# Substitutions in a nanobody against Gp50

Target, Gp50: MNYQGNEKMRKDAADISNELYELWQKVKRFEREYSFNSKNLTDRLAGRLIGTMEPKLAELNKFMADVDYQFED

Starting nanobody: QVQLVESGGGLVQAEGSLRLSCLVSGDSIDGKRVGWYRQAPGKQREFVARIKKDGSINYADSVRGRFTISKDNSKKTLYLQMGSLQPEDTAVYYCRLLSEYAYWGQGTQVTVSS

Predicted complex (target, then binder):
Amino acid sequence: MNYQGNEKMRKDAADISNELYELWQKVKRFEREYSFNSKNLTDRLAGRLIGTMEPKLAELNKFMADVDYQFED
Amino acid sequence: QVQLVESGGGLVQAEGSLRLSCLVSGDSIDGKRVGWYRQAPGKQREFVARIKKDGSINYADSVRGRFTISKDNSKKTLYLQMGSLQPEDTAVYYCRLLSEYAYWGQGTQVTVSS
Repeated sequence: MNYQGNEKMRKDAADISNELYELWQKVKRFEREYSFNSKNLTDRLAGRLIGTMEPKLAELNKFMADVDYQFED
Repeated sequence: QVQLVESGGGLVQAEGSLRLSCLVSGDSIDGKRVGWYRQAPGKQREFVARIKKDGSINYADSVRGRFTISKDNSKKTLYLQMGSLQPEDTAVYYCRLLSEYAYWGQGTQVTVSS
């Protein structure tokens, strides 16, 4: 199959952006489910620990917004 | 909390038309890059159309002349008017907002039958 490199690269970047966004949402749901709604102490600790990923993923999603800007201009 | 919700998808005959909407809650869309992407089964997500920060508009070559992107800042809604639809336009359509973060909607299915 003959692809233009620019089109393939943009599709690959969109895939990365989508997967990163979905992981970010998944971590937020995990934190809400286990840190605040669970009655089990172990679940609450896991929610808090996994929840520490949330700000790191948020920063990566902020970076993806900047990357997308650069590719589209 | 920012959410993007697409609507307006459905089944349409070839050469038909559809209008998609994307309602943004929790943020404004004025002065921000917003756009539409699509993903056909088994294929990668691809760019369709965008409105840039300065209001200028880009289209993918495959939809230029057939699709029109627009927005209503007061309703926080992004639109995609799709005309002259072909089976190749069959996909899940996603809206995207570039604000503090890069946001994606959950998508709306468009199916074009011959």

The site was largely helical. The nanobody's framework met target Lys11 through Tyr21, CDR3 reached Trp24 and the stretch from Ala58 to Asp68, and basic residues in CDR1 and CDR2 faced the target's acidic end, Glu72 and Asp73. Numbering is sequential along each chain, without an antibody scheme.

All structures and outcomes here were computed, and binding was never measured. Each mutant was built on and compared with the reference, the best design up to that point.

## Leucine 98 to valine, glutamate 100 to lysine

In CDR3, Leu98 rested against target Asp68, and Glu100 grazed target Lys62. The pair of substitutions was predicted to boost binding, and this mutant became the reference. Val98 contacted target Ala65, Asp68 and Tyr69, adding a backbone hydrogen bond to Tyr69, while Lys100 stayed peripheral. Better seating of the loop may have outweighed two lost CDR2 salt bridges.

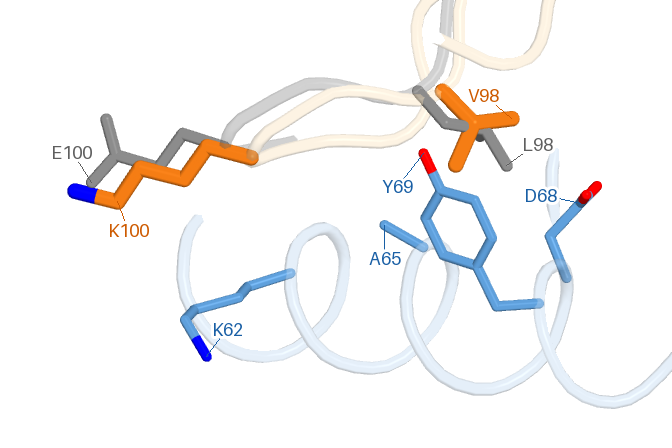
Leucine 98 to valine and glutamate 100 to lysine (old gray, new orange), with target Lys62, Ala65, Asp68 and Tyr69 in blue. Each close-up shows one of several predicted models, with close polar atoms joined by dashes; the description keeps to bonds found in a majority of the models.

## Arginine 50 to tyrosine, lysine 53 to tyrosine, arginine 96 to valine

Binder Arg50 paired with target Asp73, Lys53 touched target Tyr69, and Arg96 bonded to target Ser17 and Asp68. Replacing them was predicted to diminish binding sharply. No reliable pose emerged, perhaps because three positive charges had gone from beside an acidic surface.

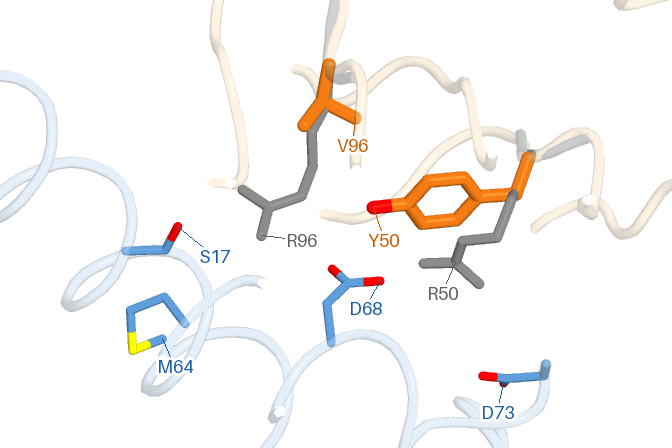
Arginine 50 to tyrosine and arginine 96 to valine, overlaid on the reference pose near target Ser17, Asp68 and Asp73.

## Lysine 53 to arginine, lysine 100 to glutamate, alanine 102 to glycine

Binder Lys53 touched target Tyr69, Lys100 skimmed target Lys62 and Ala65, and Ala102 lay against target Met64 and Ala65. A predicted boost in binding made this mutant the reference. Arg53 kept the Tyr69 contact, Glu100 formed a salt bridge with Lys62, and Gly102 made only light contacts. Charge pairing and reduced bulk could both have helped.

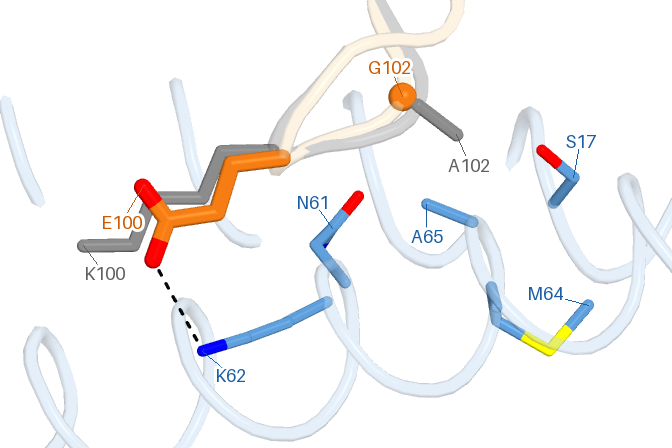
Alanine 102 to glycine and lysine 100 to glutamate, with target Lys62, Met64 and Ala65.

## Serine 28 to threonine, asparagine 58 to glutamate

Ser28 in CDR1 had no lasting contact, while Asn58 in CDR2 hydrogen-bonded to the backbone of target Asp73. Predicted binding diminished greatly. Neither new residue engaged the target, and binder Arg50 lost its hydrogen bond to Asp73. The added negative charge may have unsettled contacts with the acidic end.

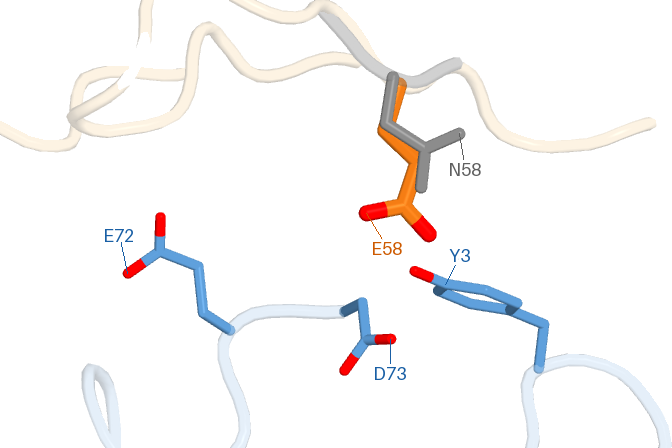
Asparagine 58 to glutamate, with target Tyr3, Glu72 and Asp73.

## Lysine 52 to aspartate, glutamate 100 to aspartate, tyrosine 101 to isoleucine

Binder Lys52 contacted target Glu72 and Asp73, Glu100 paired with target Lys62, and Tyr101 lay against target Trp24, Ala58, Asn61 and Lys62. These substitutions were predicted to diminish binding severely. The nanobody's placement became uncertain, with charge repulsion and lost aromatic packing both plausible causes.

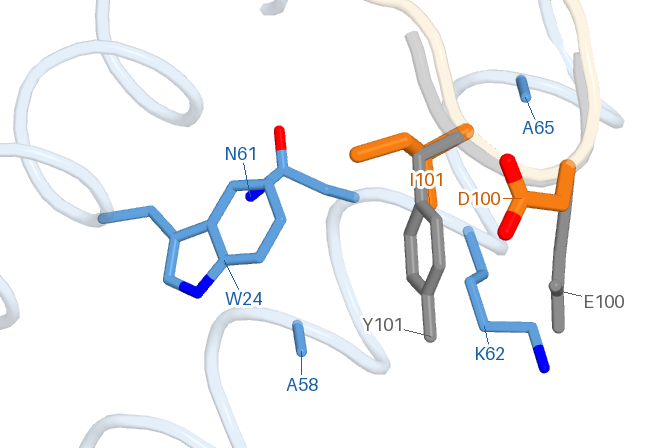
Tyrosine 101 to isoleucine and glutamate 100 to aspartate, with target Trp24, Ala58 and Lys62.

## Arginine 50 to tyrosine, lysine 52 to leucine, serine 99 to tyrosine

Binder Arg50 and Lys52 held the target's acidic end, and Ser99 made a backbone hydrogen bond to target Tyr69. Binding was predicted to diminish markedly. Tyr99 kept that bond, but Tyr50 and Leu52 only brushed the target, suggesting that uncharged CDR2 side chains gripped it poorly.

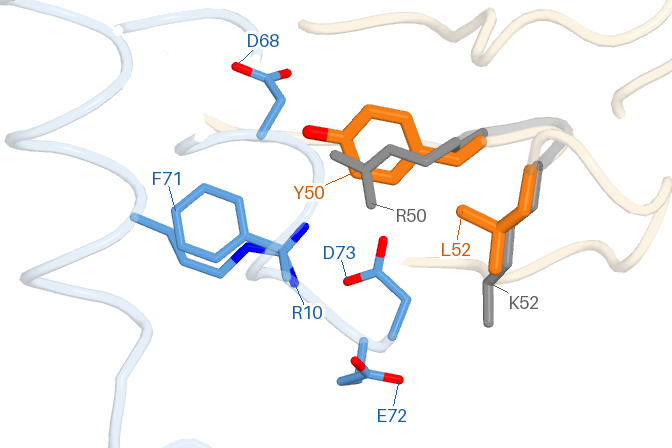
Arginine 50 to tyrosine and lysine 52 to leucine, with target Arg10, Glu72 and Asp73.

## Serine 56 to glycine, asparagine 58 to glutamate

In CDR2, Ser56 had no stable partner, and Asn58 bonded to target Asp73. The combination greatly diminished predicted binding. Glu58 sat close to target Glu72, a likely repulsion, and binder Arg50 again lost its hydrogen bond to Asp73.

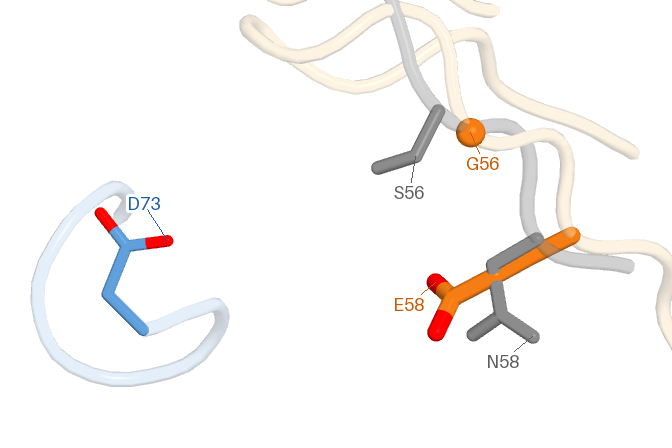
Asparagine 58 to glutamate and serine 56 to glycine, with target Asp73.

## Arginine 53 to tyrosine, serine 99 to valine

Both binder residues met target Tyr69, Arg53 by packing and Ser99 through its backbone. Exchanging them was predicted to diminish binding steeply. Without a dependable pose, the contacts offered no explanation.

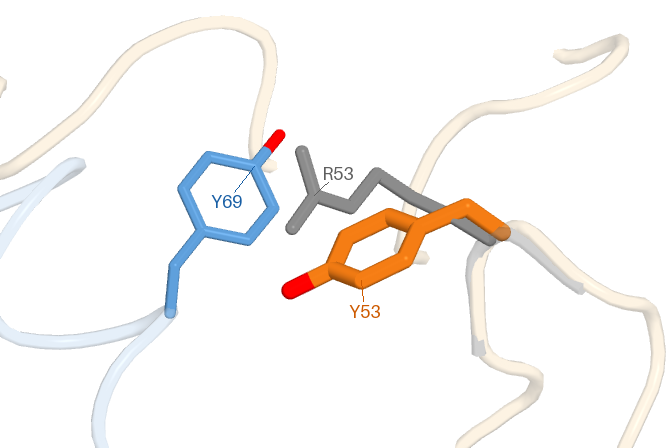
Arginine 53 to tyrosine, overlaid on the reference pose beside target Tyr69.

## Serine 99 to isoleucine, glycine 102 to alanine

In CDR3, Ser99 bonded to target Tyr69, and Gly102 lightly touched target Tyr21, Trp24, Asn61 and Ala65. Modelled binding was much diminished. Ala102 packed against Ala65, but Ile99 lost the backbone hydrogen bond. Since earlier references had accommodated alanine, isoleucine seemed the likelier cause, though it was not tested alone.

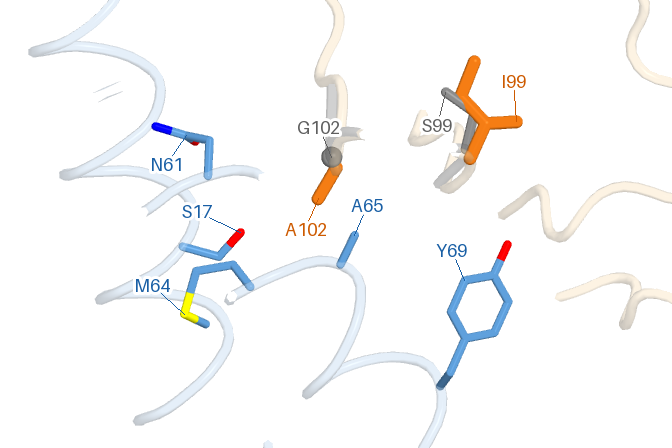
Glycine 102 to alanine and serine 99 to isoleucine, with target Ala65 and Tyr69.

## Serine 56 to glycine, isoleucine 57 to leucine, glycine 102 to valine

Binder Ser56 and Ile57 lacked steady contacts, whereas Gly102 lay close to the target helices. The three substitutions were predicted to diminish binding heavily. No convincing pose was found, possibly because branched valine crowded the helical surface.

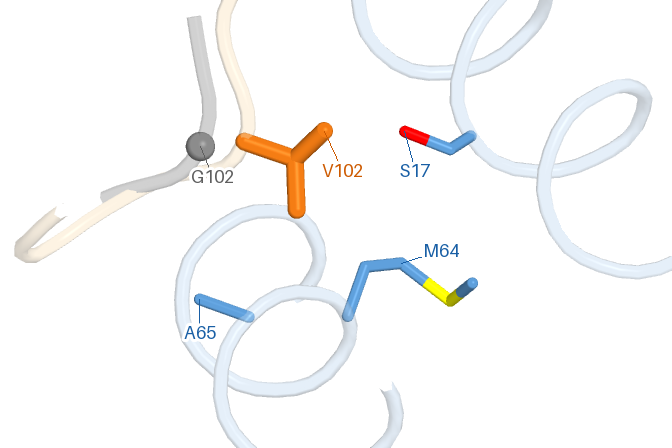
Glycine 102 to valine, with target Ser17, Met64 and Ala65.

## Valine 34 to leucine, glycine 102 to valine

Val34 in CDR1 made no regular contact, and binder Gly102 skimmed the helices. Here too, predicted binding diminished sharply and the pose was unresolved. A second loss with Val102, in different company, strengthened the case for crowding.

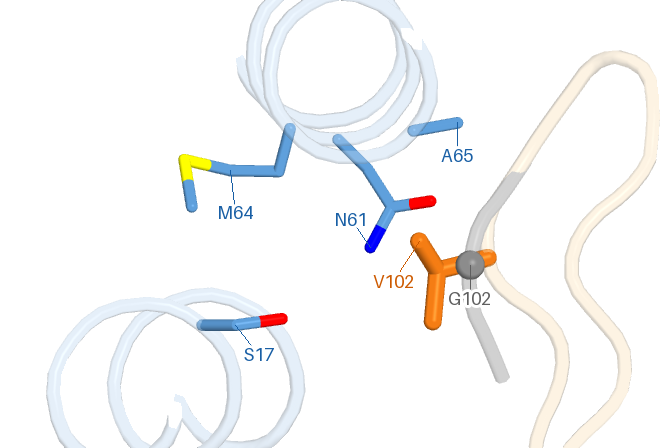
Glycine 102 to valine, with target Asn61, Met64 and Ala65.

## Arginine 33 to tryptophan, arginine 96 to tryptophan

Both binder arginines formed salt bridges with target Asp68. Arg33 also contacted target Tyr69 and Phe71, and Arg96 target Ser17. The tryptophans were predicted to diminish binding drastically, leaving no trustworthy pose. Their bulky rings probably fitted poorly and left Asp68 without a countercharge.

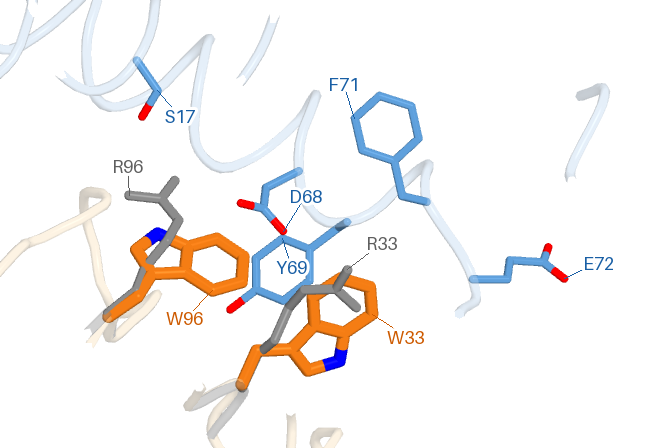
Arginine 33 to tryptophan and arginine 96 to tryptophan, overlaid on the reference pose near target Ser17 and Asp68.

## Arginine 53 to methionine, glutamate 100 to valine, tyrosine 101 to phenylalanine

Binder Arg53 touched target Tyr69, Glu100 paired with target Lys62, and Tyr101 packed around target Trp24. Computed binding diminished greatly. The mutant could not be placed reliably, so the effects of removing two charges and a hydroxyl remained unexplained.

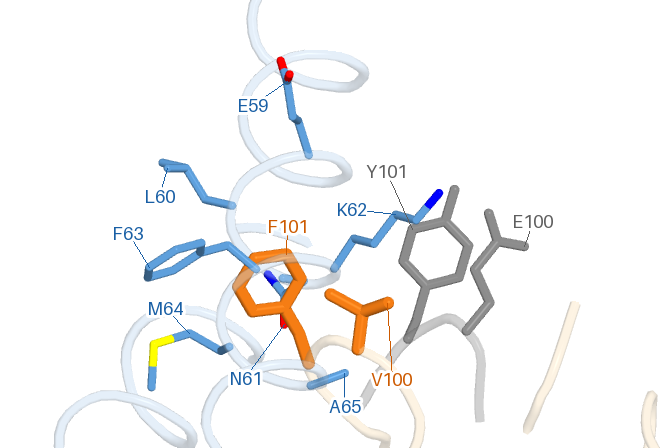
Tyrosine 101 to phenylalanine and glutamate 100 to valine, overlaid on the reference pose near target Asn61 and Lys62.

## Serine 28 to threonine, arginine 33 to leucine, asparagine 58 to glutamate

Binder Ser28 had no steady partner, Arg33 engaged target Asp68, Tyr69 and Phe71, and Asn58 held target Asp73. Together the substitutions were predicted to boost binding, and all three entered the reference.

Leu33 packed against target Asp68 and Glu72, Glu58 formed a salt bridge with target Arg10, and Thr28 remained unengaged. Binder Phe47 also reached Arg10, while Arg50 left Asp73 and bonded to the backbone of target Phe71. The other two substitutions had already fared badly on the same reference, so leucine made the difference in this background, perhaps by allowing a shift that gave Glu58 a positive partner.

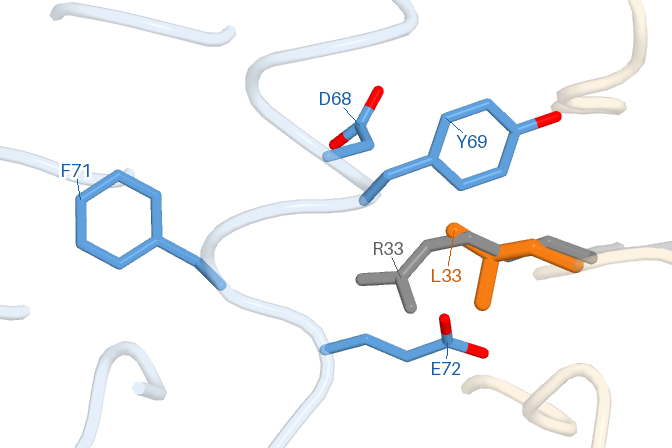
Arginine 33 to leucine, with target Asp68, Tyr69, Phe71 and Glu72.

## Arginine 53 to asparagine, glycine 102 to leucine

Binder Arg53 now touched target Tyr69 and paired with target Glu72, while Gly102 made a backbone hydrogen bond to target Asn61. Binding was predicted to diminish severely. No clear pose remained, consistent with a lost salt bridge, crowding by leucine, or both.

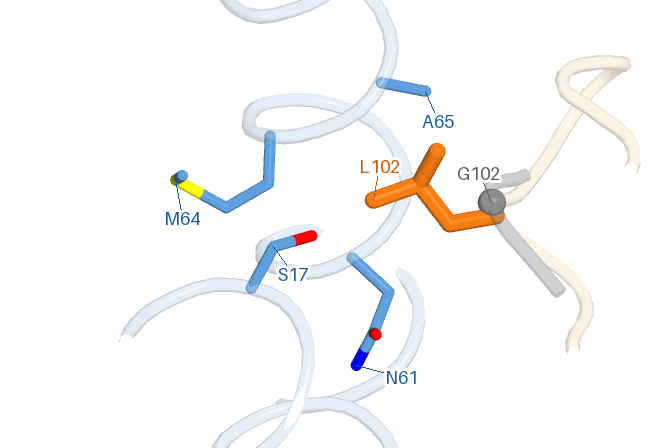
Glycine 102 to leucine, with target Asn61, Met64 and Ala65.

## Arginine 53 to serine, glutamate 58 to isoleucine, arginine 96 to glycine

These binder residues formed salt bridges with target Glu72, Arg10 and Asp68, respectively. Replacing them strongly diminished predicted binding. The pose became uncertain, probably because none of those charge pairs could form.

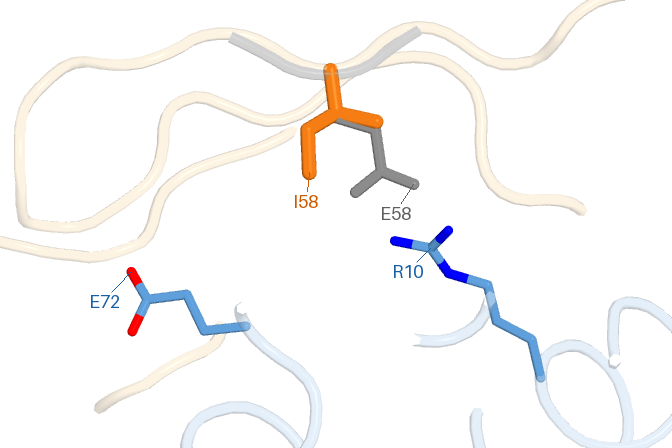
Glutamate 58 to isoleucine, overlaid on the reference pose near target Arg10 and Glu72.

## The resulting design and the target's preferences

The best design combined serine 28 to threonine, arginine 33 to leucine, lysine 53 to arginine, asparagine 58 to glutamate, leucine 98 to valine and alanine 102 to glycine. Together these were predicted to boost binding greatly over the start, with a confidently modelled interface.

Final sequence: QVQLVESGGGLVQAEGSLRLSCLVSGDTIDGKLVGWYRQAPGKQREFVARIKRDGSIEYADSVRGRFTISKDNSKKTLYLQMGSLQPEDTAVYYCRLVSEYGYWGQGTQVTVSS

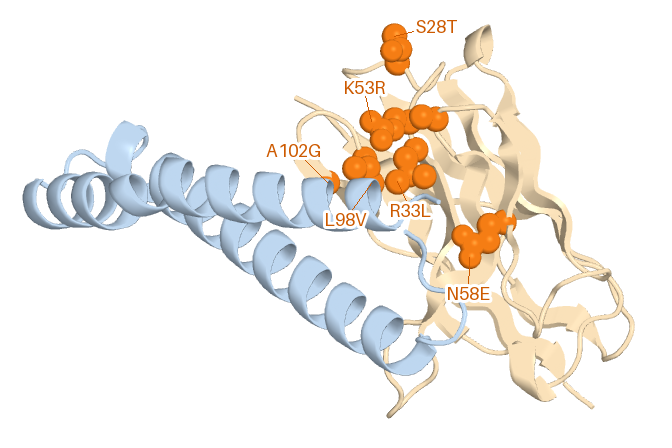
The final complex, with the target pale blue, the binder pale orange and substituted side chains as orange spheres.

The predictions favored basic binder residues at 50, 52 and 53 around target Glu72, and Arg96 between target Ser17 and Asp68. Binder Glu100 suited target Lys62, whereas Glu58 was favored only alongside Leu33, when it reached target Arg10.

In CDR3 they favored compact Val98, Ser99 and Gly102, whose backbones bonded to the target, with aromatic Tyr101 and Tyr103 against target Trp24 and Tyr21. Framework Tyr37, Gln44 through Phe47, and Trp104 also carried the interface but were never varied.

The predictions argued against removing positive charge at binder positions 50, 52, 53 and 96, enlarging Ser99, or placing valine or leucine at 102. Because those substitutions always came with others, each preference remained an inference.